# Designing a minibinder against a Cdc6 C-terminal domain-containing protein

The target is a Cdc6 C-terminal domain-containing protein from Bilateria.

Target sequence: MLSGAGGEDSFPLQQKLVVCSLLLLTQQSKIKEVTLGKLHETYSKVCRKQQMPAVGQSECLSLCQLLETRGIVGLKKSKEARLTKVSLKIAERDIEHAFKDKVLIGNILHAGI

Starting binder: SPLSEEEAREARRLFVEEMREAKENGASEDDLFSILINYVLYFLDYGASRSAARVVRIYERFVQ

The two are predicted to dock like this:
């Protein structure tokens, strides 16, 4: 995996924001694919939190296509662009690593989240 | 240059500590979300997508 290799400028900011948004969506649910429309909605919220202007849905699709050429996301085209399916090419083992920190998770629950 | 496993583990530990402190100080869910975004972006800059995914899962425990 070549994304994020090296320092802070090795990965264009808008592409990072899209990947961040895709992680948020796919790690919250057990769904491995999201629509472009849902992705763009989450991406717009992330941009707001980062005080960055959000690009429109068609530009967001272009960002996803760039990520696809880098092997980071998968795209399944649809007649309607909003329904294009976007998936992250991260192995499910990343989720299993989250449970490896059971002690930390237990401390969070104990502290009365 | 990617993060070592030790560096990634330390950054994840710092994430949990920062979330806990923020929540104890009355931080809003929006503030906690901003902390999460910053760490996810940090991990992505260093190619640590697995650590980025892990902090998203940990975050859910703070806000559920």
């Amino acid at each position: 995996m070549l994304s994020g290799a090296g320092g802070e400028d090795s990965f264009p900011l808008q592409q990072k924001l899209v990947v961040c948004s895709l992680l948020l969506l796919t790690q919250q649910s057990k769904i491995k694919e999201v629509t472009l429309g849902k992705l763009h909605e989450t991406y717009s919220k992330v941009c707001r939190k980062q005080q960055m202007p959000a690009v429109g849905q068609s530009e967001c699709l272009s960002l996803c296509q760039l990520l696809e050429t880098r092997g980071i996301v998968g795209l399944k085209k649809s007649k309607e662009a909003r329904l294009t399916k976007v998936s992250l090419k991260i192995a499910e083992r990343d989720i299993e690593h989250a449970f490896k920190d059971k002690v930390l998770i237990g401390n969070i629950l104990h502290a009365g989240i | 240059s990617p993060l070592s496993e030790e560096e990634a583990r330390e950054a994840r530990r710092l994430f949990v500590e920062e979330m806990r402190e923020a929540k104890e100080n009355g931080a809003s869910e929006d503030d906690l979300f901003s902390i999460l975004i910053n760490y996810v972006l940090y991990f992505l800059d260093y190619g640590a997508s697995r650590s980025a995914a892990r902090v998203v899962r940990i975050y859910e425990r703070f806000v559920q």

All structures and changes in binding here are computed, not measured.

## Helices 2 and 3 and the loop between them

Round 1 pairs p.Ser34Asp with p.Val56Ile, which in the model render the binder stickier toward the target. On helix 2, Ser34 only grazes the target's Lys49, whereas Asp34 forms a salt bridge with it. On helix 3, the larger Ile56 keeps valine's contacts with target Leu24 and Gln27 and adds Leu23 and Gln28. The pose shifts, and binder Asp30 stops packing against Lys49. Either mutation could explain the gain, and both enter the parent, the best design so far.

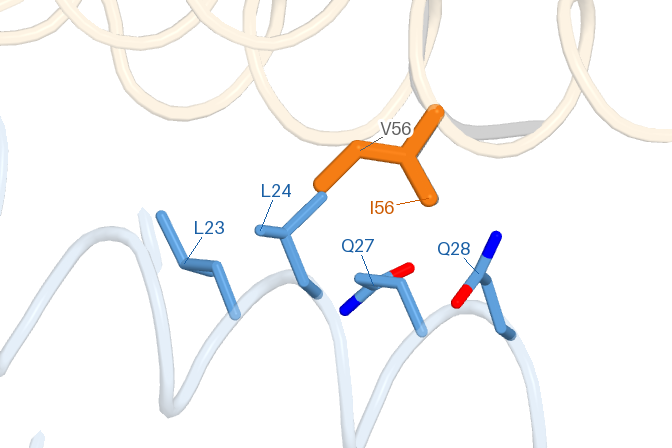
Position 56 in p.Val56Ile beside target Leu23, Leu24, Gln27 and Gln28, with the old side chain gray, the new one orange and target residues blue. Dashes in these pictures mark polar contacts in a single prediction; some don't hold up in repeat predictions, and the text doesn't count them.

Round 2 tests p.Leu44Glu, and binding-wise the variant is predicted to be severely impaired. Leu44, on helix 2, lies against the target's Lys16, Val19, Cys20 and Leu23. Glutamate yields no reliable pose, probably because burying a charge on this largely nonpolar patch is costly. Leucine stays.

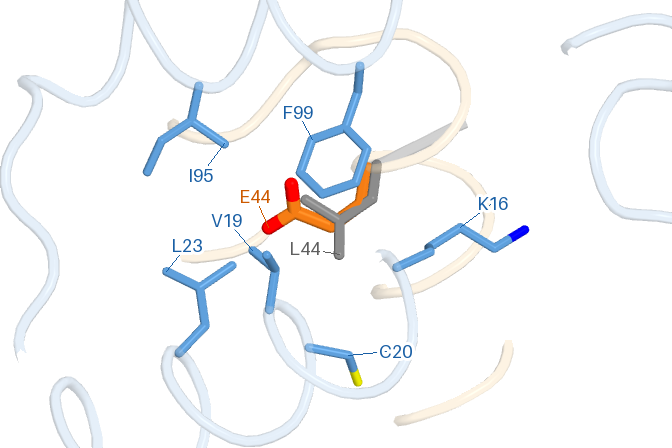
The p.Leu44Glu site with target Lys16, Val19, Cys20, Leu23, Ile95 and Phe99.

If p.Ala48Thr is engineered into the binder in round 3, the target is expected to find it a looser partner. Neither residue at this loop position touches the target consistently, so contacts do not explain the loss. Alanine stays.

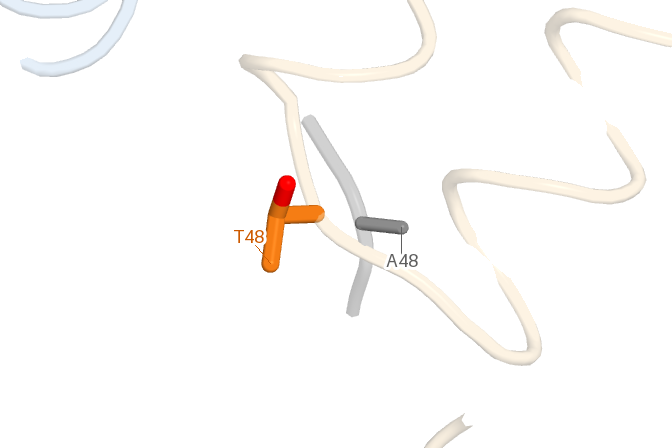
The loop mutation p.Ala48Thr, with no target residue close enough to draw.

Round 4 combines p.Ile56Val and p.Arg57Leu, which I read as a large predicted loss for binding. The pair shortens residue 56 again and removes the hydrogen bond from its neighbor Arg57 to the target's Gln27. No dependable pose emerges, the blame cannot be divided, and the parent stands.

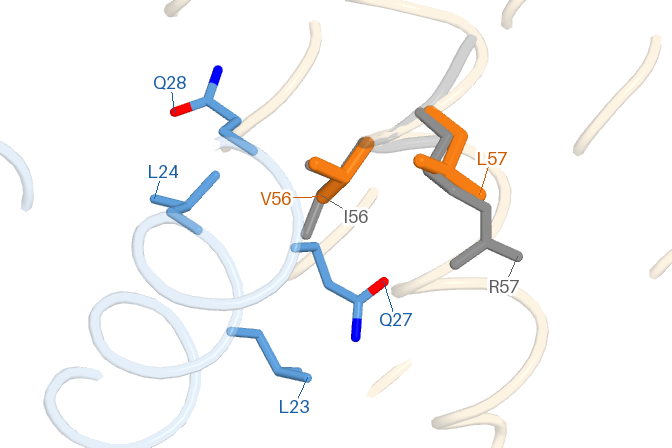
The sites of p.Ile56Val and p.Arg57Leu with target Leu23, Leu24, Gln27 and Gln28.

Computed for p.Leu41Thr in round 5: much weaker binding. Leu41, on helix 2, covers the target's Lys16, Leu17, Cys20 and Gln50. Threonine is shorter, more polar and less suited to a helix, any of which may be why the variant cannot be placed with confidence. Leucine remains.

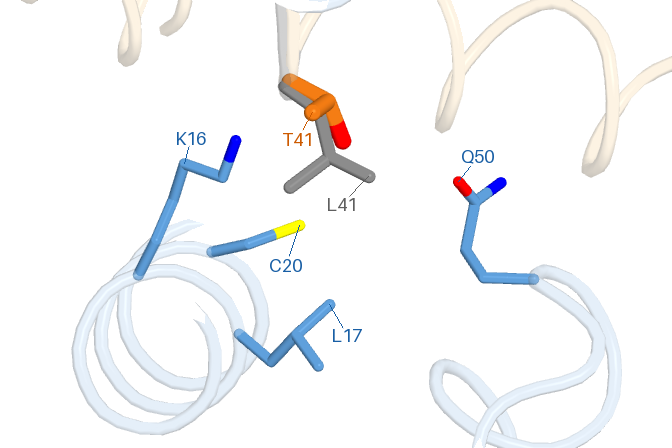
The p.Leu41Thr site with target Lys16, Leu17, Cys20 and Gln50.

Round 6 introduces p.Asn38Thr, which in the model makes the binder less sticky. Asn38, on helix 2, hydrogen-bonds to the target's Gln50, while threonine hardly reaches it. Polarity alone seems insufficient without the right length and geometry, and asparagine is kept.

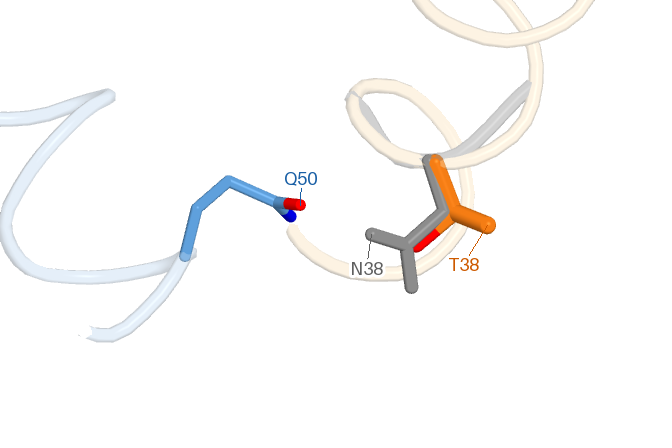
The p.Asn38Thr site beside target Gln50.

In round 7, the p.Ser51Gln variant is predicted to bind better. Neither side chain at this helix 3 position makes a lasting target contact, although the pose shifts. Glutamine's greater preference for helices might help, but contacts offer no explanation. Gln51 joins the parent.

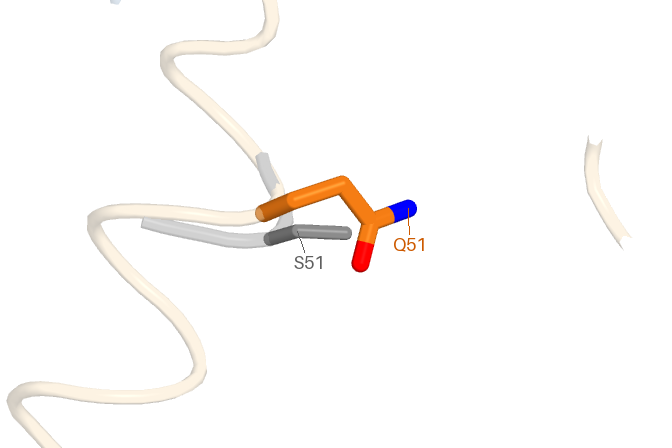
The p.Ser51Gln site, with no target residue near enough to show.

With p.Val40Trp and p.Arg57Asn in round 8, the target is expected to find the binder a far looser partner. Val40, on helix 2, rests on target Cys20, where an indole ring may not fit. Arg57, which bonds to target Gln27, is also gone, so either change could account for the lack of a credible pose. Neither is kept.

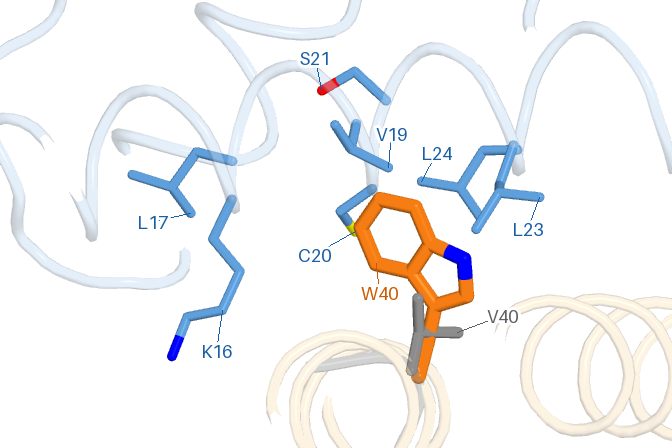
The p.Val40Trp site with target residues including Leu17, Cys20, Leu23 and Leu24.

Round 9 brings p.Glu5Lys and p.Leu36Asn, together a predicted loss for binding. Position 5, on helix 1, has no stable target contact with either charge. On helix 2, Leu36 packs against the target's Leu24, which polar Asn36 merely brushes. The pose moves, separating binder Arg50 from target Asp94 and binder Ile56 from target Gln28. Lost hydrophobic packing is the likelier cause, though it is not isolated. Both are dropped.

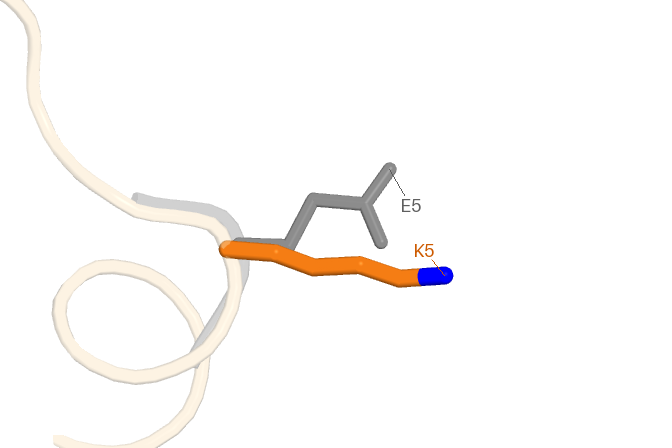
The p.Glu5Lys site, with no target residue within drawing range.

## Along helix 3

Computed for p.Ala48Met with p.Arg54Val in round 10: essentially unaltered binding. The loop gives up Ala48's faint touch on the target's Asp94, while Val54 meets target Ala98 where Arg54 had no steady partner. These small changes may cancel, or neither may matter. The parent is unchanged.

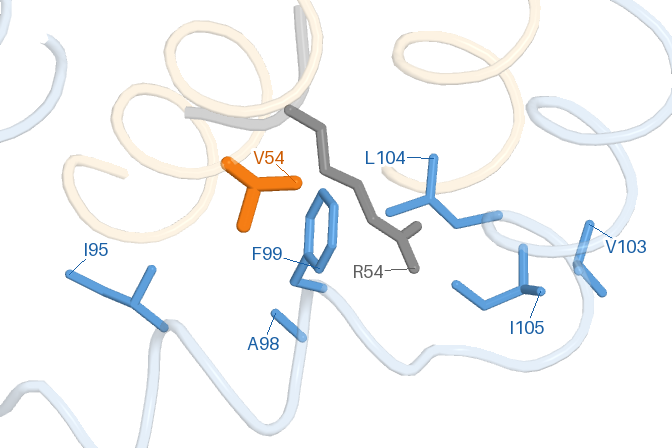
The p.Arg54Val site with target residues including Ile95, Ala98, Phe99 and Ile105.

In round 11, p.Arg57Glu leaves the modelled binder far less sticky. Arginine's hydrogen bond to the target's Gln27 disappears, and the shorter, oppositely charged glutamate finds no regular partner. The pose shifts, and binder Ile56 loses target Gln28. Arginine stays.

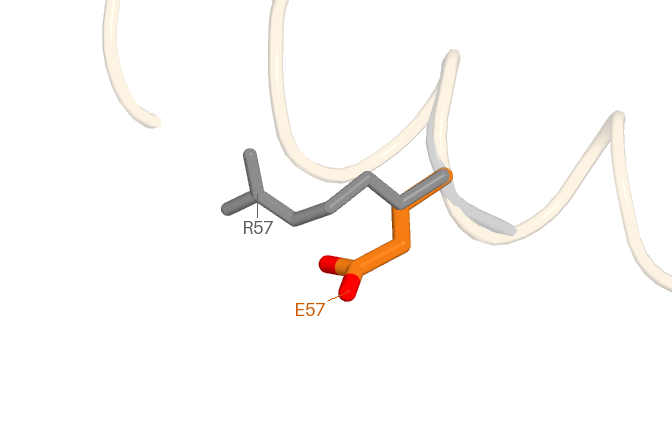
The p.Arg57Glu site, with no target residue close enough to draw.

Round 12 tries p.Arg57Ile, and predicted binding is greatly impaired. Isoleucine trades the bond to target Gln27 for packing against Ala98, Phe99 and Ile105. In the shifted pose, binder Arg50 gains a salt bridge to target Asp94 and contact with His97, and binder Ala53 reaches Ile95. On helix 2, however, Phe33 loses target Lys45, and Leu44 loses Lys16 and Leu23. New contacts can cost existing ones. Arg57 stays, and since neither an acid nor a hydrophobe substitutes, its long, positive, hydrogen-bonding side chain probably helps set the pose.

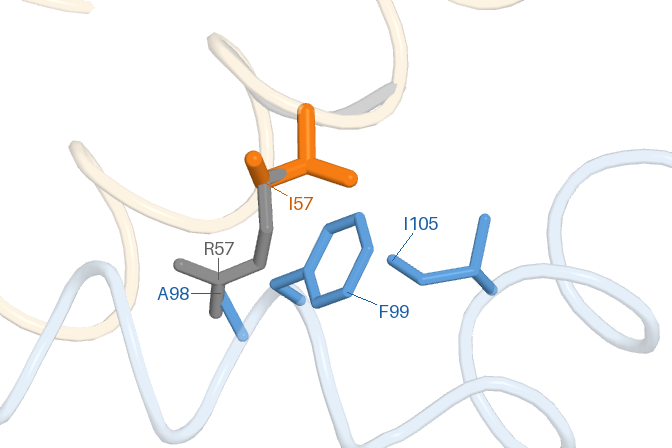
The p.Arg57Ile site with target Ala98, Phe99 and Ile105.

If the binder receives p.Ser49Ile in round 13, the target should, by prediction, find it a tighter partner. Ser49, at the start of helix 3, hydrogen-bonds to the target's Asp94. Isoleucine instead nestles against target Phe11, Ile72 and Ile90. Binder Leu44 also gains Phe11, Ala53 gains Ile95, and Arg50 forms a salt bridge with Asp94. Covering this hydrophobic cluster, while Asp94 still has a polar partner, plausibly outweighs the lost bond. Ile49 is carried forward.

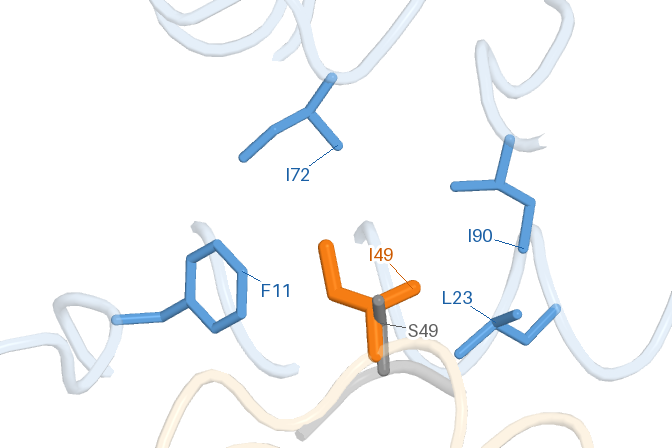
The p.Ser49Ile site with target Phe11, Leu23, Ile72 and Ile90.

## Helix 1 and the faces of helices 2 and 3

Round 14 makes p.Leu14Trp, which I read as a predicted non-event for binding. Neither residue at this helix 1 position engages the target steadily. Elsewhere, binder Ile49 gains target Leu23, while binder Arg54 loses the hydrogen bond it now makes to the backbone of target Ala98. Leu14 stays.

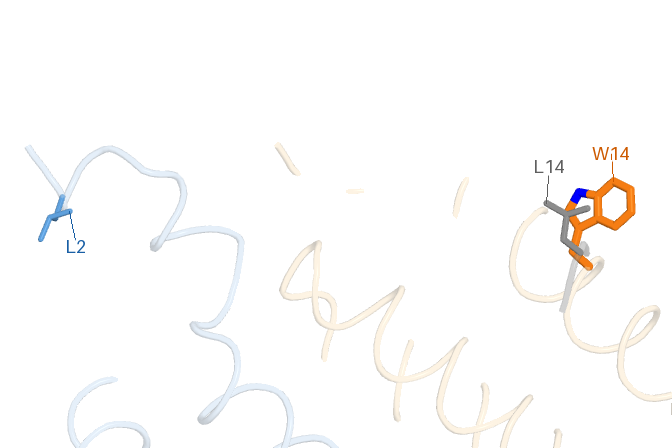
The p.Leu14Trp site near target Leu2.

Computed for p.Phe33Trp in round 15: about the same binding. Both rings, projecting from helix 2, lie against the target's Leu24, Lys45 and Lys49. Lysine's hydrocarbon stem can pack against an aromatic face, and phenylalanine apparently covers enough already, so it is retained.

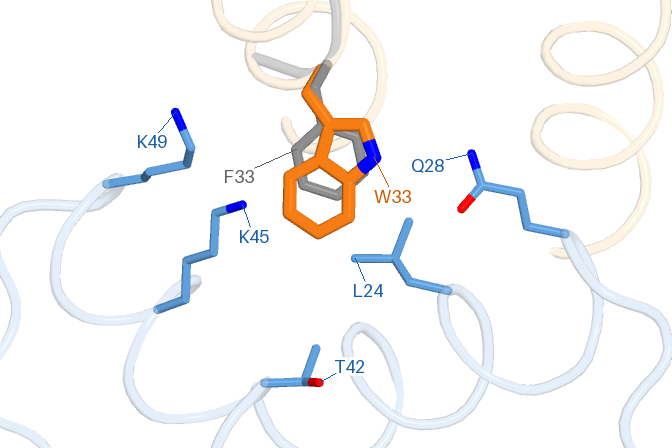
The p.Phe33Trp site with target Leu24, Gln28, Thr42, Lys45 and Lys49.

Round 16 joins p.Arg20Gln to p.Tyr59Trp, leaving the modelled binder no more or less sticky. Position 20, on helix 1, has no consistent target contact, and either ring at 59, on helix 3, only skims target Gln28. Binder Ile49 gains target Leu23, while binder Arg12, Ala53 and Arg54 lose interactions with Asp101, Ile95 and Ala98, respectively. Both mutated sites look peripheral, and the parent stands.

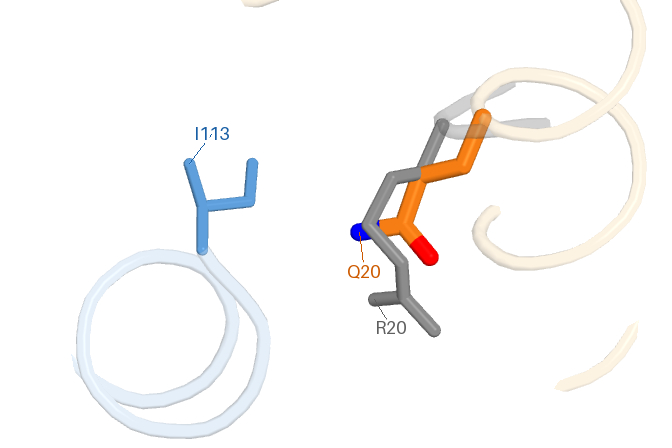
The p.Arg20Gln site near target Ile113.

Round 17 couples p.Leu44Phe with p.Arg54Val, and predicted binding is badly impaired, with no trustworthy pose. Leu44 sits among the target's Phe11, Lys16, Val19, Cys20 and Leu23, where a rigid ring may not fit. Val54 was tolerated in round 10, but Arg54 now packs against target Ala98 and Phe99 and bonds to the Ala98 backbone. Either mutation could therefore be responsible, and neither is kept.

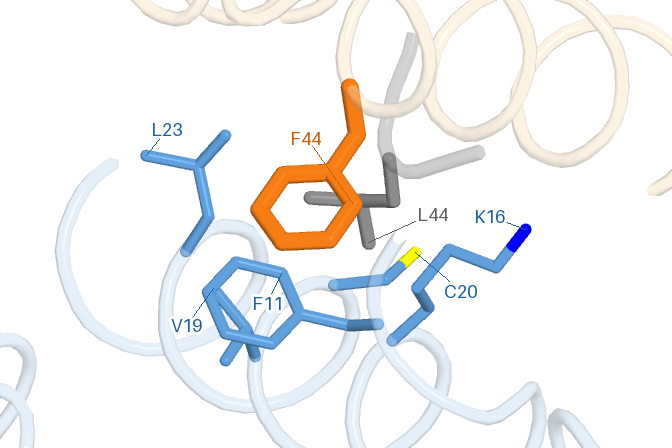
The p.Leu44Phe site with target Phe11, Lys16, Val19, Cys20 and Leu23.

Given p.Leu14Ile and p.Arg50Leu in round 18, the target is expected to find the binder a much unchanged partner. Position 14 again makes no steady contact. Leu50 forfeits arginine's salt bridge to target Asp94 but packs against Asp94 and Ile95, perhaps in compensation. Binder Ile49 exchanges target Ile90 for Leu23, and binder Arg12 and Val16 lose target Asp101 and Ile108. The parent is retained.

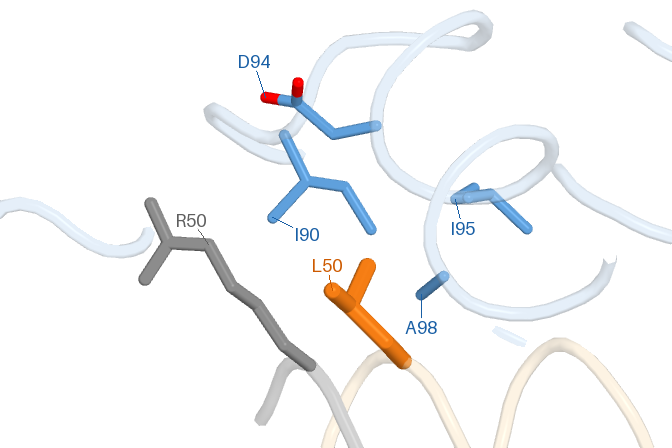
The p.Arg50Leu site with target Ile90, Asp94, Ile95 and Ala98.

## The whole interface

The best design comes from round 13 and carries p.Ser34Asp, p.Ser49Ile, p.Ser51Gln and p.Val56Ile. It is predicted to bind far better than the starting binder, with a confidently modelled interface.

Final binder: SPLSEEEAREARRLFVEEMREAKENGASEDDLFDILINYVLYFLDYGAIRQAARVIRIYERFVQ

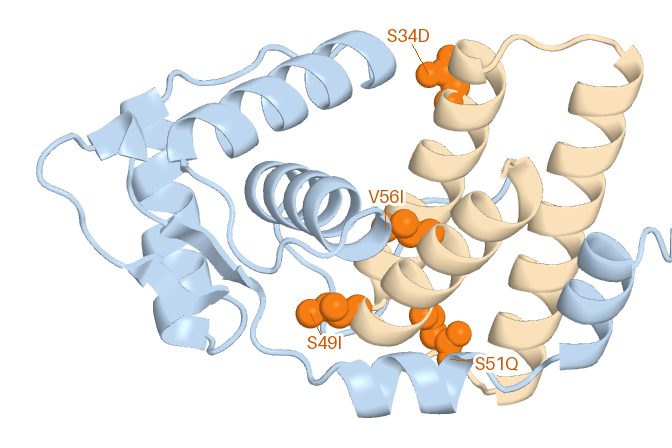
The final complex, with the target pale blue, the binder pale orange and side chains that differ from the start as orange spheres.

The predictions favor a hydrophobic center on the binder: leucines at 41 and 44, with Leu36, Val40 and Ile56, covering the target helix from Lys16 to Leu24. Ile49 extends it onto target Phe11, Ile72 and Ile90, and either phenylalanine or tryptophan serves at 33.

Around that center, they favor acidic binder residues at 30, 34 and 45 facing target Lys49 and Lys16, and Asn38 facing Gln50. Binder position 57 prefers arginine, which in the final model forms a salt bridge with target Glu92 and lies against Ile95 and Phe99. Gln51 is favored for reasons the contacts leave open.

The models argue against charged or small polar side chains in the center, threonine at 38 or 48, and replacing Arg57. Large rings at 40 and 44 are also suspect, although each is tested only alongside another mutation.